Nanobody variants against a Sphingomonadales STAS/SEC14 domain-containing protein

The target was a STAS/SEC14 domain-containing protein from Sphingomonadales.

Target sequence: MEQLERTQEIRTDRAHSELHFTIGGFWTLETMRKFLDELAKAATPFIKARETFSALGDLRHFVPQDRETADAIRQSLLLAQTNGLTRFAVVSESSLVRMQYRRITSGLDVEFFDTPSDAEEWLRTARAP

Starting nanobody, numbered sequentially along the chain: EVQLVESGGGLVQPGGSLRLSCAASGFDFEDYFMSWVRQAPGKGLEWIGRIDLLGDADYNPSLKSLVTISRDNSKNTLYLQMNSLRAEDTATYYCAKVYWFGYDPGDISGMEYWGQGTTVTVSS

Co-folded model of the target and the binder:
């Protein structure tokens, strides 16, 4: 079933220095820019503390976006990297979403997963002693 | 109810200095990147610089030696220090609230709220 309705959720996990978000549906450049602003605001506690953080994006209901929207996402990720983002785990089984996100995330430490639990494990394994 | 009020403009001699202020209200000022832009008479908008949450600023390369942006989060105030002013620096100067990280610093579409501006005239 195609998901056309836009959905979004943001939460932080301060214990693991993680920023988690869920996005679904189809977006415009305008709606994506507003979401990226909200996501950046959720990251400000890490940035102000000069702490690194990782991110998990649950994209299981997300669809490929147009070029301008994808470019905005990439610019946001590049800026986040300079402000402390270390790893980004993407949850999606869609070959088209994964293909678009590999281009968006080129040059960043990003991995793709089928489930949120596998993504969380990967984010946290690199921090084990 | 976002409000941005610029002040400190006026008439100044070439080679002079000015410090502009931008008083912010209606939002959590400390959580936003802020920008200065200007518009010379008959010209388009020109980006001056952007300051991050920690007080570090990026500048338009052509203006970098002439300007310094700072912020005082306890006073919800953004500042623009301008030195060695030239006639070509005559413009209306605006501060702007910046909404997201990933935009080009000079892209005005990421600056959704603007003050009414303060006018600087550089003349002998």
């Amino acid at each position: 079933m195609e998901q056309l309705e836009r959905t979004q959720e943001i939460r932080t996990d301060r214990a693991h220095s993680e920023l988690h978000f869920t996005i679904g549906g189809f977006w415009t450049l305008e709606t994506m820019r507003k979401f990226l602003d909200e996501l950046a605001k959720a990251a400000t506690p890490f940035i102000k503390a000069r702490e690194t953080f990782s991110a998990l994006g649950d994209l299981r209901h997300f669809v490929p976006q147009d070029r301008e929207t994808a470019d905005a996402i990439r610019q946001s990720l590049l800026l986040a990297q300079t402000n402390g983002l270390t790893r980004f785990a993407v949850v999606s089984e869609s070959s088209l979403v994964r293909m678009q996100y590999r281009r968006i995330t080129s040059g960043l430490d990003v991995e793709f997963f089928d489930t949120p639990s596998d993504a969380e494990e990967w984010l946290r394994t690199a921090r084990a002693p | 109810e976002v409000q941005l009020v610029e002040s400190g403009g006026g008439l100044v001699q070439p080679g002079g200095s000015l410090r502009l202020s931008c008083a912010a209200s209606g939002f959590d000022f400390e959580d936003y990147f802020m920008s200065w832009v200007r518009q010379a008479p008959g010209k388009g908008l020109e980006w001056i610089g952007r300051i991050d949450l920690l007080g570090d600023a990026d500048y338009n390369p052509s203006l970098k030696s002439l300007v310094t942006i700072s912020r005082d989060n306890s006073k919800n105030t953004l500042y623009l220090q301008m030195n060695s002013l030239r006639a070509e620096d005559t413009a209306t100067y605006y501060c702007a609230k910046v909404y997201w990280f990933g935009y080009d610093p000079g892209d005005i579409s990421g600056m959704e709220y603007w003050g009414q501006g303060t006018t600087v005239t550089v003349s002998s």

All structures and binding changes described here were predicted by computation, and none was measured.

Step 1 changed aspartate 31 to tyrosine in the binder's CDR1, where Asp31 formed a salt bridge with target Lys48. Under this mutation, predicted binding was worse than for the starting design, which remained the baseline. The variant could not be placed reliably on the target. A neutral ring cannot form a salt bridge, so the lost charge pairing was a likely cause.

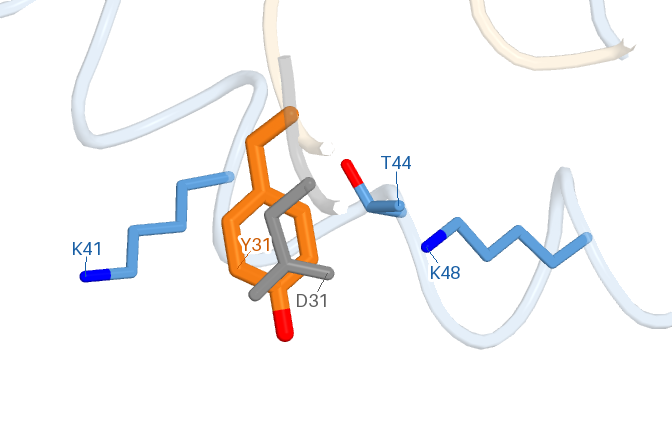
Aspartate 31 to tyrosine, with the old side chain in gray, the new one in orange and target Lys41, Thr44 and Lys48 in blue. Each close-up shows one of several predicted models, with close polar atoms joined by dashes; a bond that most other predictions lack is treated as absent in the text.

Step 2 changed phenylalanine 101 to isoleucine in CDR3, at a position with no consistent target contact. When this mutation was modeled, the complex was destabilized relative to the baseline. No dependable binding geometry emerged, and the contacts did not explain the loss. Phe101 was kept.

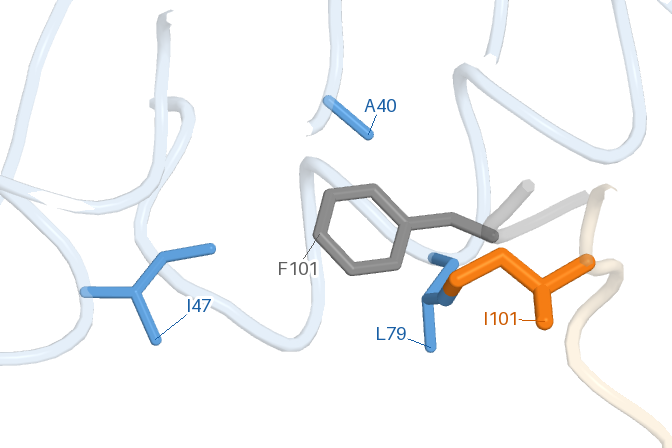
Phenylalanine 101 to isoleucine, shown with target Ala40, Ile47 and Leu79.

Step 3 changed tyrosine 32 to arginine in CDR1. Tyr32 lay against target Lys41 and hydrogen bonded to it. Arginine in this part of the binder was predicted to disfavor binding and was dropped. Its contacts were uncertain, but it plausibly removed a useful ring while putting a positive charge beside the lysine.

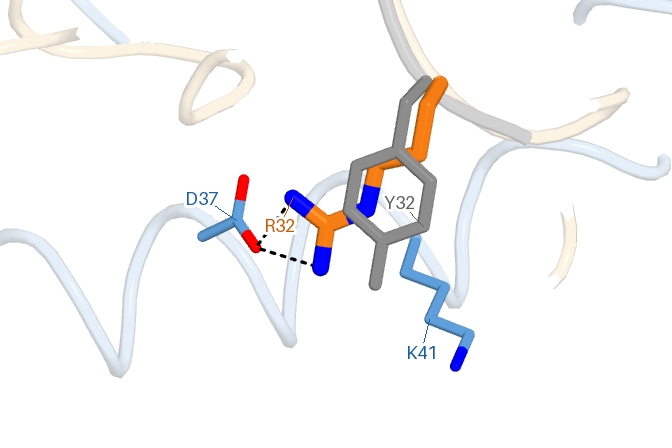
Tyrosine 32 to arginine, shown with target Asp37 and Lys41.

Step 4 changed phenylalanine 33 to tyrosine in CDR1, where Phe33 only grazed target Leu79. The complex with this variant was predicted to hold together more tightly than the baseline, and Tyr33 was carried forward. The new residue packed against Leu79 and hydrogen bonded to target Asn83. Those two residues lie about one helical turn apart, so the added hydroxyl probably anchored the ring where it could also cover the leucine.

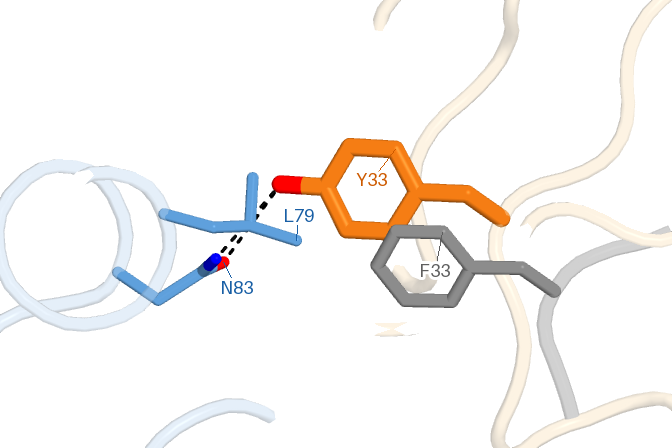
Phenylalanine 33 to tyrosine, shown with target Leu79 and Asn83.

Step 5 changed phenylalanine 101 to tryptophan. In the new baseline, this CDR3 residue rested on target Arg33 and Ala72. Compared with that baseline, the computed outcome was worse, and Phe101 stayed. Trp101 still met Arg33 but exchanged Ala72 for target Leu36, while binder Leu53 gained a contact with target Ile47. These new contacts evidently did not compensate. Since isoleucine had also lost ground, the position may suit the particular size and shape of phenylalanine.

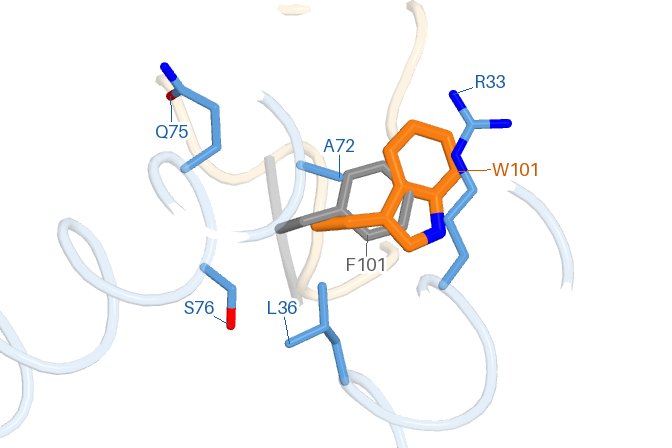
Phenylalanine 101 to tryptophan, shown with target Arg33, Leu36, Ala72, Gln75 and Ser76.

Step 6 changed tyrosine 32 to phenylalanine. Binder Tyr32 now packed against target Asp37 and formed a hydrogen bond with it. The variant was expected to bind far worse than the baseline and was set aside. It had no trustworthy placement on the target. Because only the hydroxyl had been removed, that polar group seemed important to the fit of this baseline.

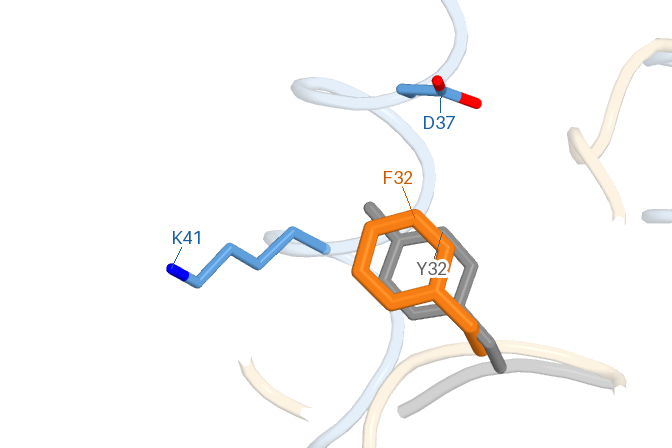
Tyrosine 32 to phenylalanine, shown with target Asp37 and Lys41.

Step 7 changed aspartate 31 to tyrosine, this time with Tyr33 present. Binder Asp31 touched target Thr44 and paired with target Lys48. Under this mutation, modeled binding was far worse, so Asp31 remained. The arrangement of the complex was again unresolved. Losses in both backgrounds suggested that the site favors a small acid over a bulky neutral ring, although charge and size were not tested separately.

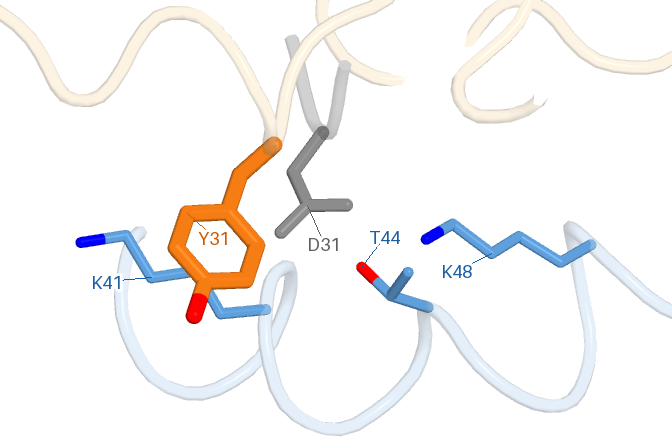
Aspartate 31 to tyrosine, shown with target Lys41, Thr44 and Lys48.

Step 8 changed leucine 54 to tryptophan in CDR2. Leu54 leaned on Arg50, which lies in a loop of the target. When tryptophan was modeled there, the complex was greatly destabilized, and the baseline stood. No new contacts could be assigned with confidence. Tryptophan can stack on arginine, but there may have been too little room here for its rigid double ring.

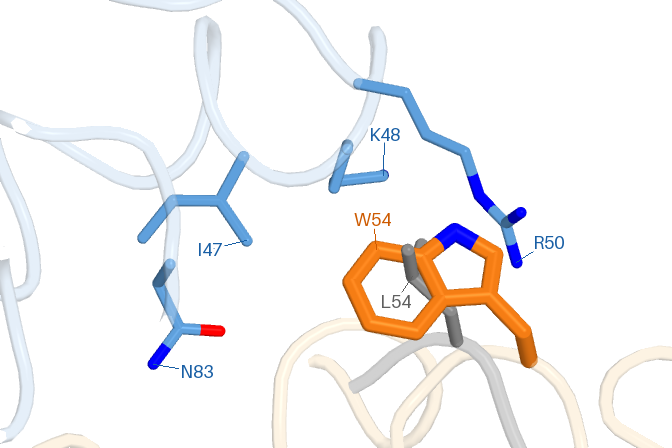
Leucine 54 to tryptophan, shown with target Ile47, Lys48, Arg50 and Asn83.

Step 9 changed leucine 54 to arginine, replacing the same binder side chain that touched target Arg50. Arginine at this site strongly disfavored predicted binding and was not kept. The prediction settled on no clear binding mode. Repulsion from target Arg50 and Lys48 was plausible, though the tryptophan result suggested a shared explanation, that a compact aliphatic group fits better than a larger side chain.

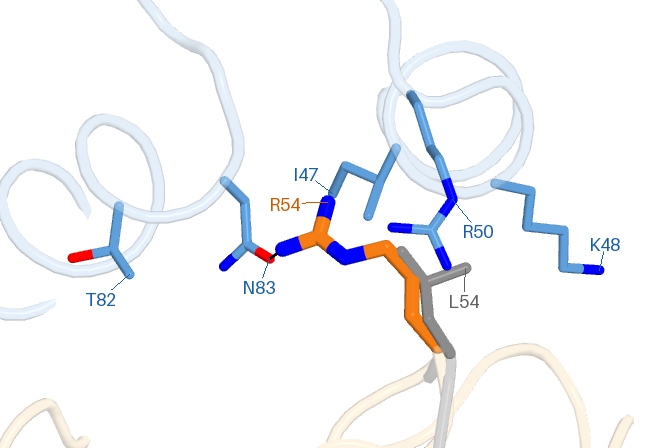
Leucine 54 to arginine, shown with target Ile47, Lys48, Arg50, Thr82 and Asn83.

Step 10 changed tyrosine 103 to leucine in CDR3. Tyr103 lay across Gln75, Leu78 and Leu79 on a target helix. The complex with the leucine variant was computed to be much weaker than the baseline, so Tyr103 stayed. Where the leucine would sit was unclear. Although hydrophobic, it probably could not cover this patch as a broad, flat ring did.

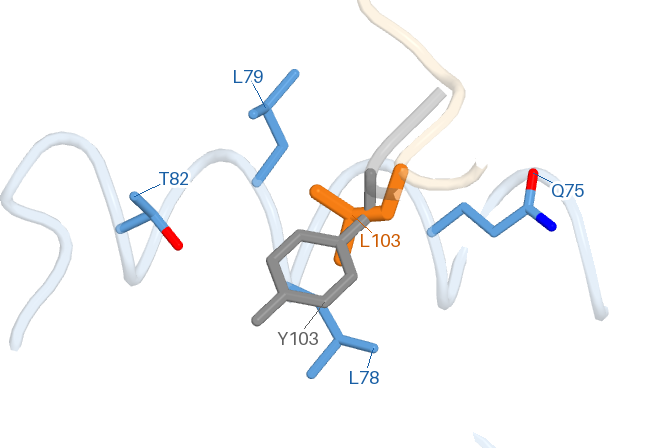
Tyrosine 103 to leucine, shown with target Gln75, Leu78, Leu79 and Thr82.

Step 11 changed tyrosine 103 to tryptophan, exchanging the binder ring that covered target Gln75, Leu78 and Leu79. Against the baseline, the predicted result was far worse, and the mutation was discarded. It too lacked a reliable bound structure. With both a smaller and a larger hydrophobic residue disfavored, the site appeared to depend on tyrosine's shape or possibly its hydroxyl.

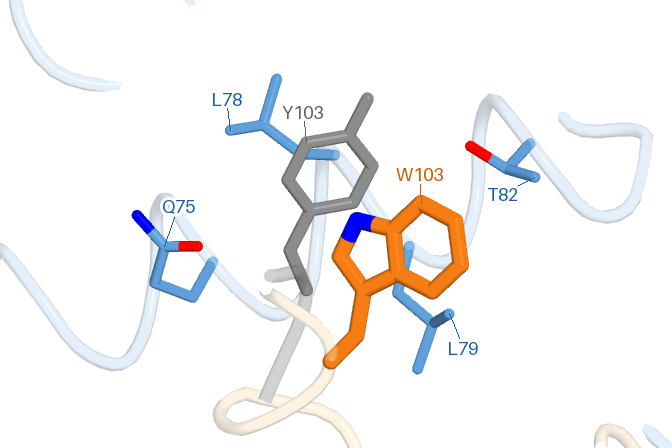
Tyrosine 103 to tryptophan, shown with target Gln75, Leu78, Leu79 and Thr82.

Step 12 changed aspartate 28 to serine in CDR1, where Asp28 made a salt bridge with target Lys41. The serine variant was expected to bind much less well, leaving the baseline unchanged. Its position on the target was poorly defined. Serine is small and polar but uncharged, which pointed to the missing negative charge as the likely cost.

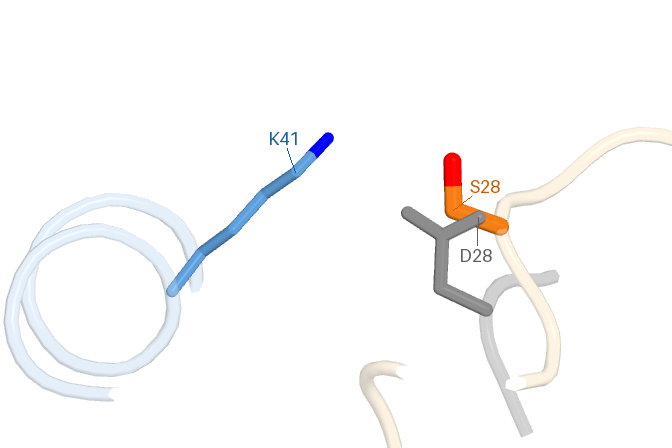
Aspartate 28 to serine, shown with target Lys41.

Step 13 changed aspartate 28 to glycine, removing the binder side chain that paired with target Lys41. Under this mutation, computed binding was far worse, and Asp28 was retained. The model gave no firm orientation for the binder. Glycine may have loosened the loop, but loss of the salt bridge would account for both substitutions at this position.

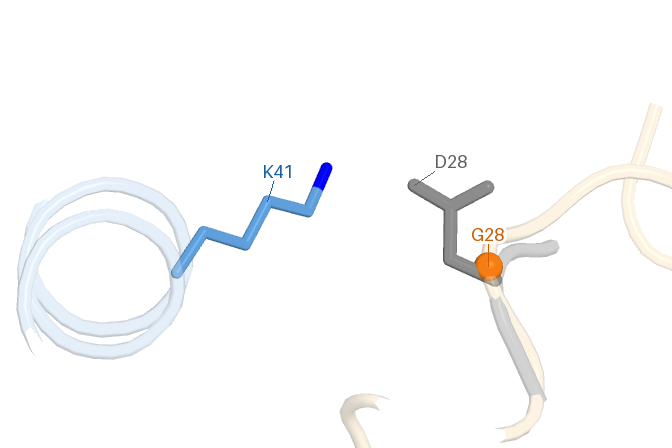
Aspartate 28 to glycine, shown with target Lys41.

Step 14 changed aspartate 104 to glutamate in CDR3. Asp104 made only glancing contact with target Gln75. When the longer acid was modeled, the complex was severely destabilized, and the mutation was dropped. No credible interface was obtained, and the slight original contact did not explain so large an effect. One possibility was that the shorter aspartate helped maintain the shape of CDR3.

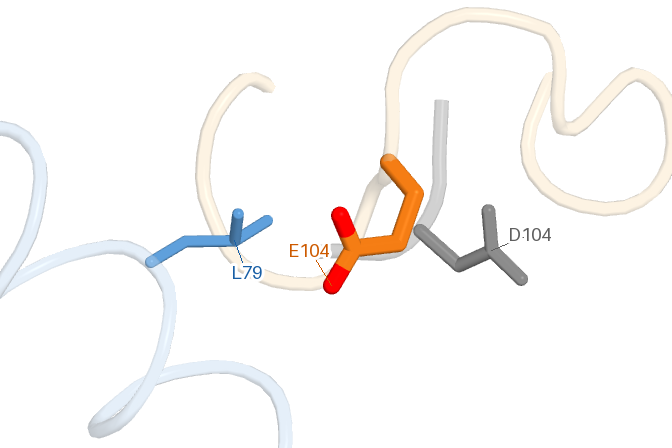
Aspartate 104 to glutamate, shown with target Leu79.

Step 15 changed tryptophan 100 to valine in CDR3. Trp100 contacted target Asp37, Ala40, Ile47, Leu79 and Asn83. Valine within this binding region was predicted to disfavor binding heavily, so Trp100 remained. The variant's contacts could not be established. The large indole had spanned two helical stretches of the target, and valine was presumably much too short to do the same.

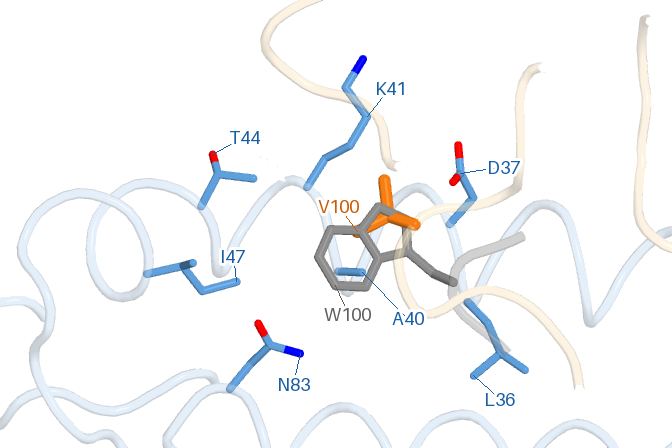
Tryptophan 100 to valine, shown with target residues including Asp37, Ala40, Ile47 and Asn83.

Step 16 changed glutamate 30 to aspartate in CDR1, where Glu30 formed a salt bridge with target Lys48. The complex with this variant was predicted to be tighter than the baseline, and Asp30 was carried forward alongside Tyr33. Asp30 kept the salt bridge and also packed against Lys48. Elsewhere, binder Asp31 gained a hydrogen bond to target Thr44, and binder Leu53 reached target Ile47. The shorter acid may have let CDR1 settle closer to the helix without giving up its charge pairing.

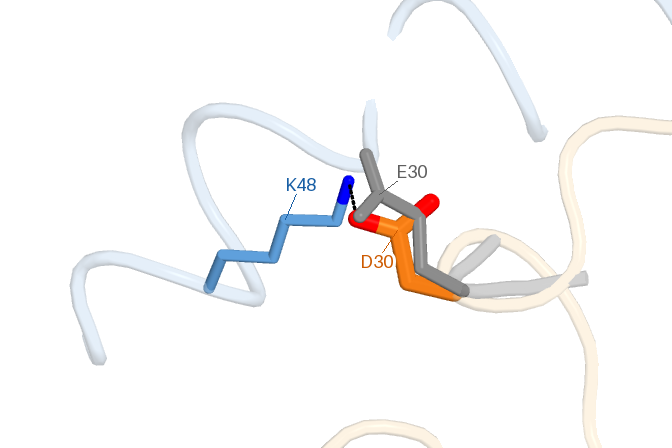
Glutamate 30 to aspartate, shown with target Lys48.

Step 17 changed glycine 102 to threonine in CDR3. Gly102 had no persistent contact with the target. Set against the baseline, predicted binding was better, and Thr102 was kept. The threonine only brushed target Leu79, and binder Leu53 lost its contact with target Ile47, so the contacts did not explain the gain. Replacing a flexible glycine with a branched residue may have steadied the loop between binder Trp100 and Tyr103.

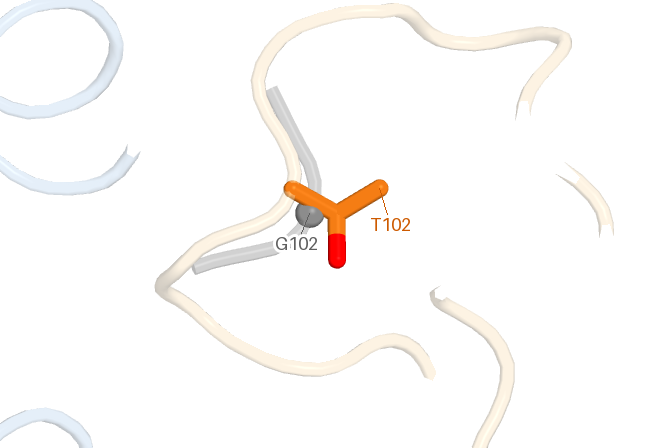
Glycine 102 to threonine, with no target residue near enough to be drawn.

The best design overall combined phenylalanine 33 to tyrosine, glutamate 30 to aspartate and glycine 102 to threonine. It was predicted to bind far better than the starting nanobody, and its interface was modeled with confidence.

Final sequence: EVQLVESGGGLVQPGGSLRLSCAASGFDFDDYYMSWVRQAPGKGLEWIGRIDLLGDADYNPSLKSLVTISRDNSKNTLYLQMNSLRAEDTATYYCAKVYWFTYDPGDISGMEYWGQGTTVTVSS

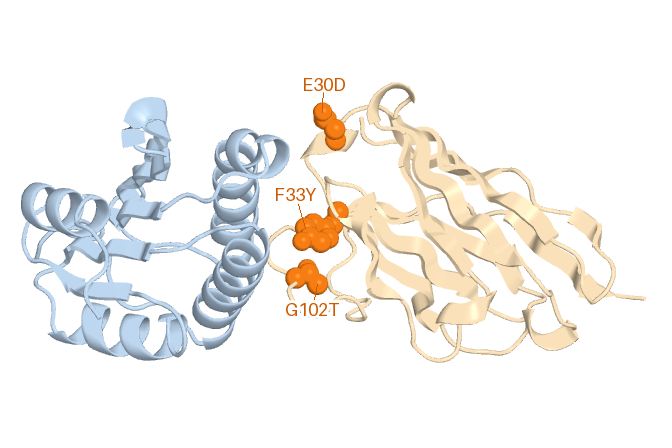
The whole final complex, with the target in pale blue, the binder in pale orange and the side chains that differ from the start as orange spheres.

Taken together, the predictions favored a binder that met the target's lysines with short acids and its helical surfaces with well-fitted aromatic rings. In CDR1, that meant Asp28 opposite target Lys41, and Asp30 and Asp31 around target Lys48, with Asp31 also hydrogen bonding to target Thr44. Tyrosine was preferred to phenylalanine at binder positions 32 and 33. Tyr33 combined packing on target Leu79 with a hydrogen bond to target Asn83. Tyr32 lay against target Asp37 and Lys41, though it showed no hydrogen bond in the final model.

In CDR2, the favored design set Leu53 against target Thr44 and Lys48, and Leu54 against target Lys48 and Arg50, although only Leu54 was varied. In CDR3, it used the large Trp100 to span the helices, with a backbone hydrogen bond to target Asp37. Binder Phe101 rested on target Arg33, and binder Tyr103 covered target Gln75, Leu78 and Leu79. Threonine at binder position 102 and aspartate at 104 were preferred despite making little contact.

The predictions argued against removing the acids at binder positions 28 and 31, introducing arginine at 32 or 54 near the target's basic residues, replacing the CDR3 rings with aliphatic side chains, and enlarging 54, 101 or 103 to tryptophan. Even small changes mattered in the models, where aspartate outperformed the slightly longer glutamate at both 30 and 104.